Q: What is the starting design, and how does it sit on its target?

Target: MAVKQGKELRALAAKIVPILQAVGVRRAGLFGSYARGDARTDSDVDVLILPPKGFDLLDLGGLVIQLRSVLKKEVDVVTYGSLDSRIKERVLSQEVRII

Starting antibody Fv: VH: EVQLVQSGAEVKKPGASVKVSCKASGFTFGLLFMHWVRQRPGQGLEWIGWIFPFNGKKMFDPKFQGKARITVDASISTAYLELSRLRSDDTAVYYCSRGSLDYWGQGTLVTVSS VL: AVVMTQTPLSLPVTLGQPASISCKSSQSLLDEFGQNNLNWFQQRPGQSPKRLIYLASDRDSGVPDRFSGSGSGTDFTLKISRVEAEDLGVYYCWQVNDLLITFGQGTKLEIK

A: The target is a polymerase beta nucleotidyltransferase domain-containing protein from an unclassified Candidatus Micrarchaeota, possibly just one domain of it. All structures here are modelled, and every binding effect is a prediction drawn from them. Numbering runs sequentially along each chain.

The heavy chain lies against a helical surface, with heavy F33, F52 and F54 covering target residues from L58 to V70. The light chain meets target L57, L58 and the preceding loop, G54 to D56.

Q: Heavy K57 in CDR-H2 rests against target I65. Does K57V gain or lose affinity?

A: Neither; predicted affinity is about the same, so the starting design stays. Valine makes no steady contact, while heavy N55 picks up packing against target S69. The lysine seems to contribute little overall.

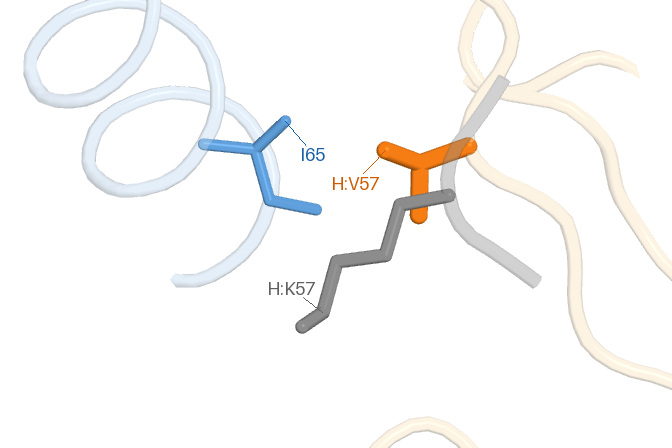
Heavy K57V beside target I65, with the old side chain gray, the new one orange and target residues blue. Each close-up shows one of several predicted models, with close polar atoms joined by dashes; the text follows the consensus of the predictions, so the two can differ.

Q: Heavy H35 in CDR-H1 only grazes target L58. Would H35Y make the binder better?

A: Probably not; it is predicted to be far worse. Tyrosine does pack against target L58, so the contacts don't explain the loss. The larger ring may crowd a position near where the two antibody chains meet.

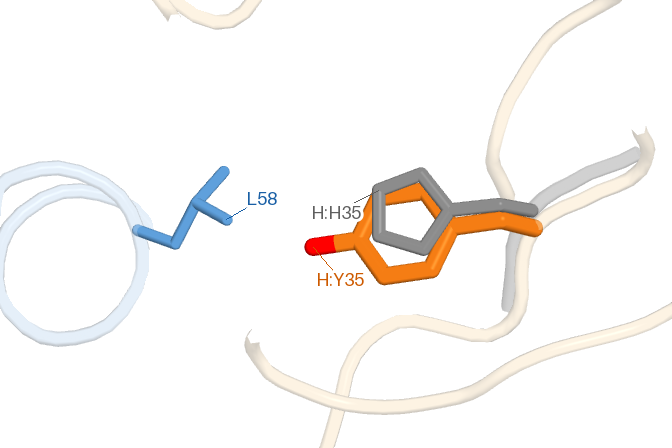
Heavy H35Y with target L58.

Q: Light L99 in CDR-L3 contacts target L58 and G61. Might L99V make a weaker binder?

A: Yes, much weaker in the predictions. Valine keeps target L58 but misses G61, and light D31 loses target L57. Leucine's extra length is probably needed to reach the helix.

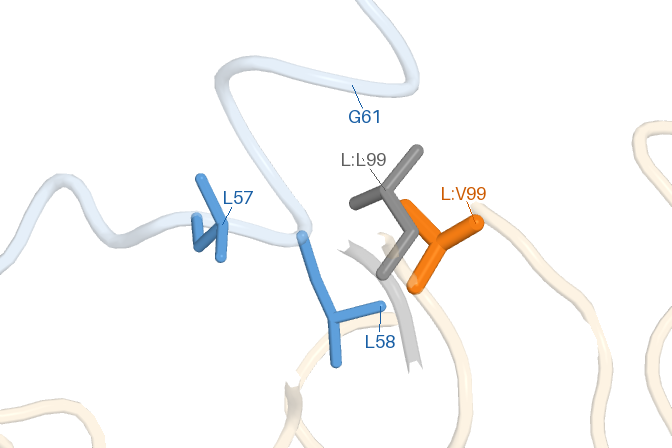
Light L99V with target L57, L58 and G61.

Q: Another candidate combines heavy F33Q with light F33L, N37Y and L55S. Heavy F33 covers target L58, G61, G62 and I65; light F33 meets target F55, L60 and T79; light N37 hydrogen-bonds to the target L57 backbone; light L55 touches target G54. Hypothetically, would binding be worse or better?

A: Far worse, by prediction, and the model cannot place the antibody reliably. A polar glutamine replacing the heavy-chain ring is a plausible cause, but no mutation can be singled out.

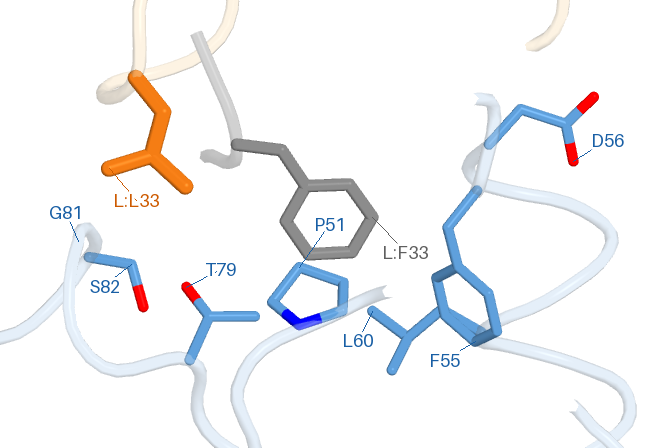
Light F33L, laid onto the earlier design's pose, with target F55, D56, L60 and T79.

Q: Back at heavy K57, which touches target I65, would one anticipate K57E binding less well?

A: No; better binding is anticipated, and this becomes the best design so far. Glutamate still packs against target I65, so the contacts offer no explanation. Since valine changed little, removing the positive charge seems insufficient; a negative charge, or keeping a longer side chain as well, may matter.

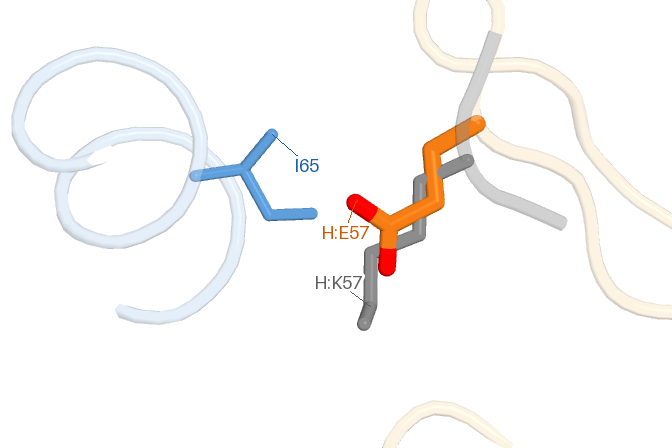
Heavy K57E with target I65.

Q: Light F33 in CDR-L1 now touches target L60 and T79. Does light F33L alone gain or lose affinity against the best design so far?

A: It gains predicted affinity and is carried forward with heavy K57E. Leucine keeps both contacts and adds target F55, D56 and L57. Light E32 also reaches target L60, though light N37 loses its backbone hydrogen bond. A branched side chain may nestle here better than a flat ring, which suggests the earlier combination failed for other reasons.

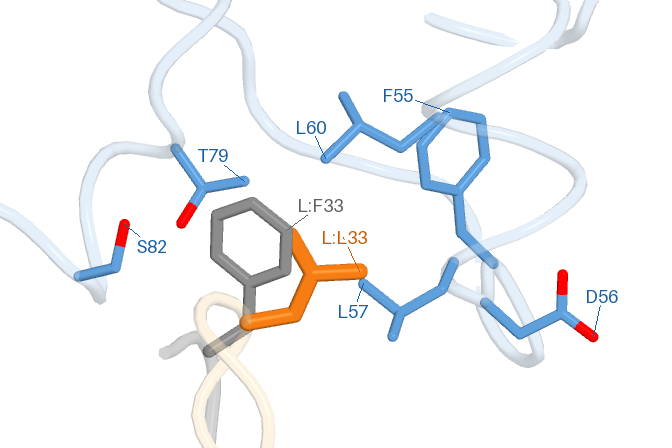
Light F33L with target F55, D56, L57, L60 and T79.

Q: Heavy F33 in CDR-H1 lies across target L58, G61, G62 and I65. Would heavy F33Y improve the binder?

A: Probably not; it looks far worse in the model. Tyrosine loses target G62 and I65, while light W94 loses target L58 and light V96 loses target L57. The glycines let a ring lie close to the helix, probably leaving little room for a hydroxyl.

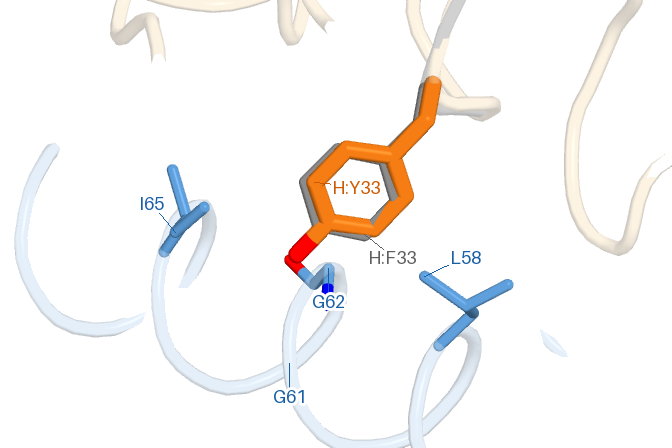
Heavy F33Y with target L58, G61, G62 and I65.

Q: Could you tell me whether heavy F33G, at that same ring against the helix, weakens binding?

A: Yes, greatly, as predicted, and no dependable pose emerges. Removing the side chain presumably leaves a hole in the interface. Together with tyrosine, this suggests a close fit for phenylalanine.

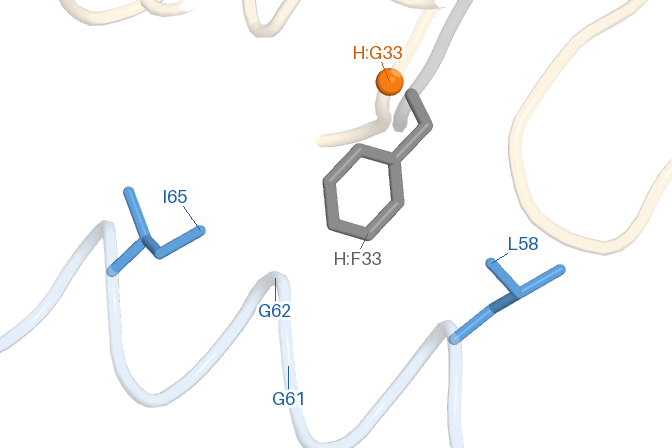
Heavy F33G with target L58, G61, G62 and I65.

Q: Light Q35 in CDR-L1 hydrogen-bonds to the backbone of target F55. Would Q35N make binding worse or better?

A: Neither, to judge by the predictions, and it is not kept. The shorter asparagine only brushes target F55, while heavy W50 gains contact with target I65. The hydrogen bond seems dispensable, or its loss is offset.

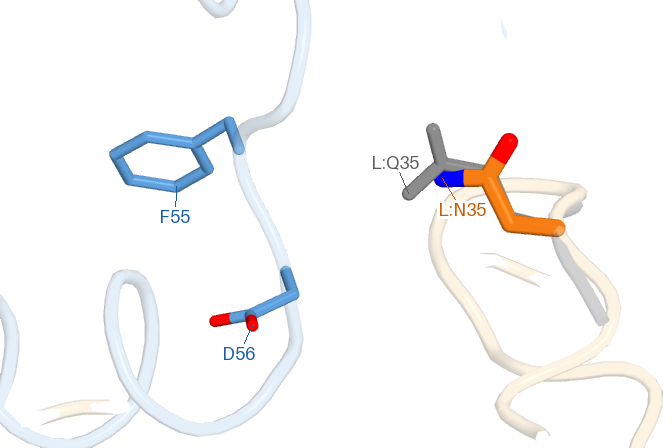
Light Q35N with target F55 and D56.

Q: Light I101 in CDR-L3 has only marginal contact with target L58. Would one expect I101F to bind less well than the best design so far?

A: Yes, far weaker binding is expected. The ring reaches target L58, but light W94 and L99 both lose that residue, and light V96 loses target L57. The added bulk apparently disrupts better packing than it supplies.

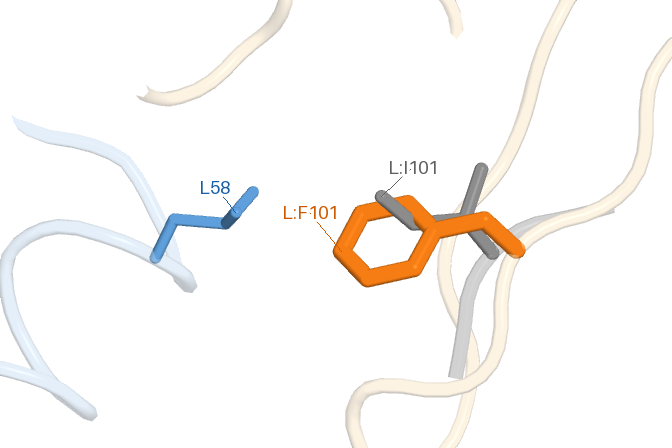
Light I101F with target L58.

Q: Consider heavy F54L and S100K with light N37S and V96A. Heavy F54 touches target Q66, S69 and V70, and heavy S100 in CDR-H3 hydrogen-bonds to target D56. Light N37 and V96 both contact target L57, the valine also reaching target L58. Is affinity gained or lost?

A: Predicted affinity rises, and all four join the best design so far. Heavy K100 forms a salt bridge with target D59, hydrogen-bonds to the target G54 backbone and packs against target D56 and L58. The smaller heavy L54, light S37 and light A96 keep target Q66, L57 and L58 respectively. Lysine suits this acidic patch, but its share of the gain is not isolated.

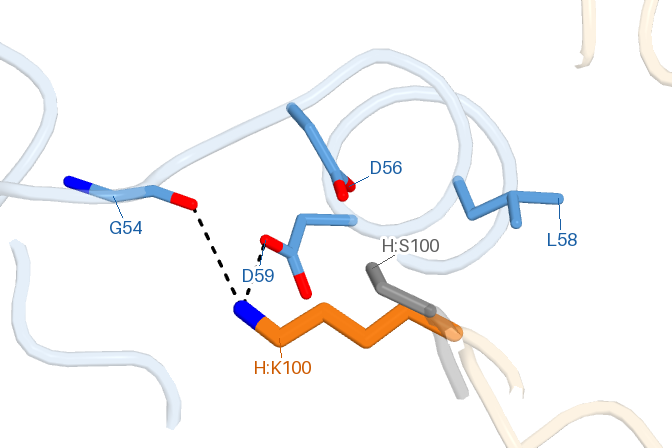
Heavy S100K with target G54, D56, L58 and D59.

Q: Light N97 in CDR-L3 skims target L57. Would N97L make the binder better?

A: Probably not; the prediction is essentially unchanged, so asparagine stays. Leucine also just skims target L57, and its hydrophobicity probably has little surface to act on.

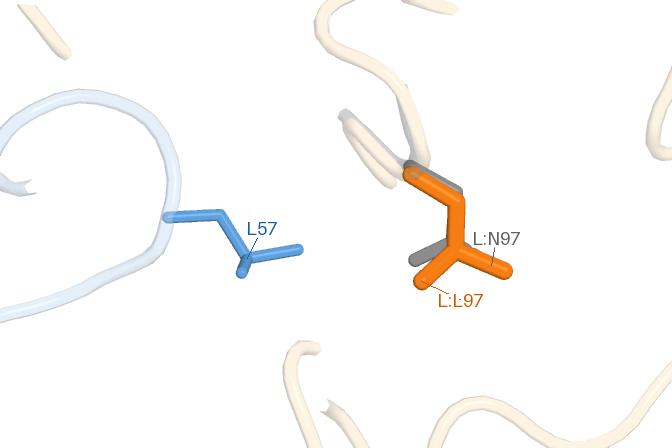
Light N97L with target L57.

Q: What about heavy F52G and G99R with light E32L and N97T? Heavy F52 covers target G62, I65 and Q66, and light E32 touches target L60. Heavy G99 and light N97 graze target L58 and L57 respectively. Is this a weaker binder?

A: Yes, it is predicted to be far weaker. Heavy R99 forms a salt bridge with target D59, but heavy G52 has no steady contact, light L32 only brushes target S82, and heavy F33 loses target G61. Losing the ring or crowding in arginine could be responsible; the added salt bridge does not rescue the combination.

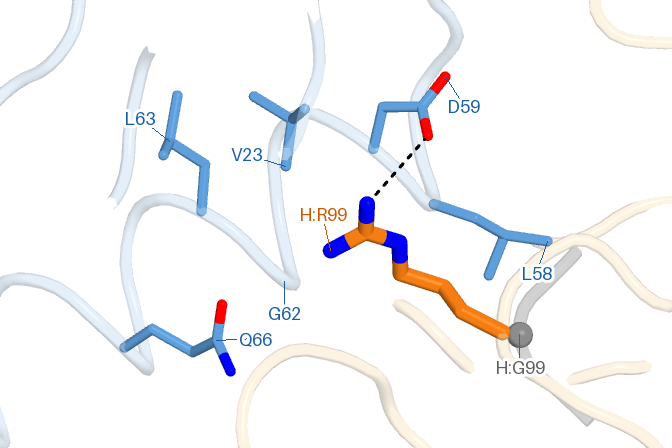
Heavy G99R with target L58, D59, G62 and Q66.

Q: Take heavy F52W with light E32S, Y54H and L55R. Heavy F52 lies on target G62, I65 and Q66, and light E32 on target L60. Light L55 meets target G54, which framework residue light Y54 just grazes. Worse or better?

A: Worse, in the predictions. Heavy W52 and L54 both miss target Q66, and light Q35 loses its hydrogen bond. Light S32 gains a backbone hydrogen bond to target S82, light R55 keeps target G54, and light H54 has no steady contact. Tryptophan may fit the helix less well, though any of the four could contribute.

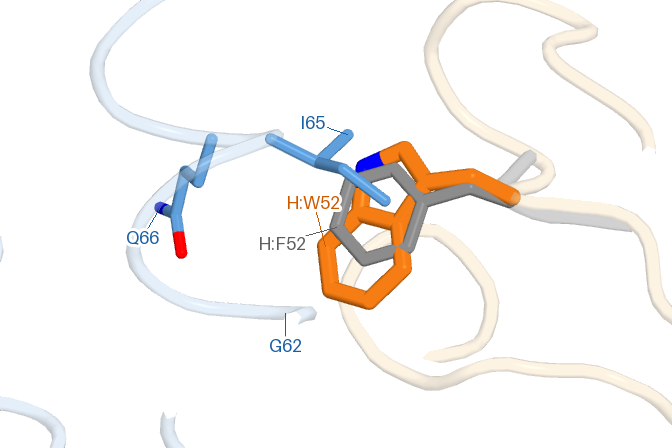
Heavy F52W with target G62, I65 and Q66.

Q: Suppose heavy W50F and F52R come with light L55I and L99T. Heavy W50 now shares target I65 with heavy F52, light L55 touches target G54, and light L99 contacts target L58 and G61. Would one anticipate poorer binding?

A: Yes, far poorer binding is anticipated, with no trustworthy pose. Putting charged and polar groups into hydrophobic contacts is a likely cause, consistent with the earlier loss on shortening light L99, but the effects cannot be separated.

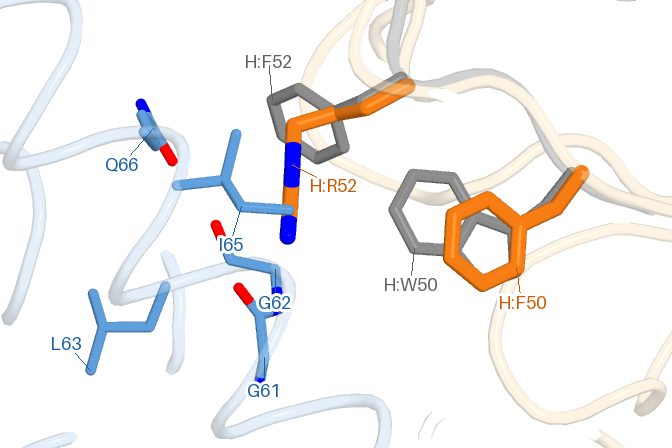
Heavy F52R and W50F, laid onto the earlier design's pose, with target G61, G62, I65 and Q66.

Q: Which design comes out best overall?

A: The one carrying heavy F54L, K57E and S100K with light F33L, N37S and V96A. It is predicted to bind far better than the start, with a confidently modelled interface.

Its sequence: VH: EVQLVQSGAEVKKPGASVKVSCKASGFTFGLLFMHWVRQRPGQGLEWIGWIFPLNGEKMFDPKFQGKARITVDASISTAYLELSRLRSDDTAVYYCSRGKLDYWGQGTLVTVSS VL: AVVMTQTPLSLPVTLGQPASISCKSSQSLLDELGQNSLNWFQQRPGQSPKRLIYLASDRDSGVPDRFSGSGSGTDFTLKISRVEAEDLGVYYCWQANDLLITFGQGTKLEIK

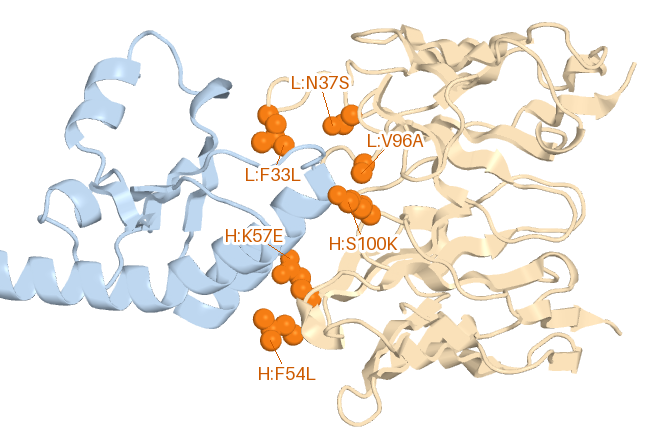
The final complex, with the target pale blue, the binder pale orange and side chains that differ from the start as orange spheres.

Q: What does this target want from a binder?

A: The predictions favor close hydrophobic packing along target L58, G61, G62 and I65. That means phenylalanine at heavy 33, leucine at light 99 and probably phenylalanine at heavy 52, which was changed only in combinations. They also favor leucine at light 33 against target F55 and L60, and glutamate at heavy 57. Lysine at heavy 100 complements target D56 and D59, though its support comes from a group of mutations.

They disfavor tyrosine or glycine at heavy 33, shortening light L99, and larger rings at heavy 35 or light 101. Around target L58, an added contact appears to be worth less than preserving the fit of its neighbors.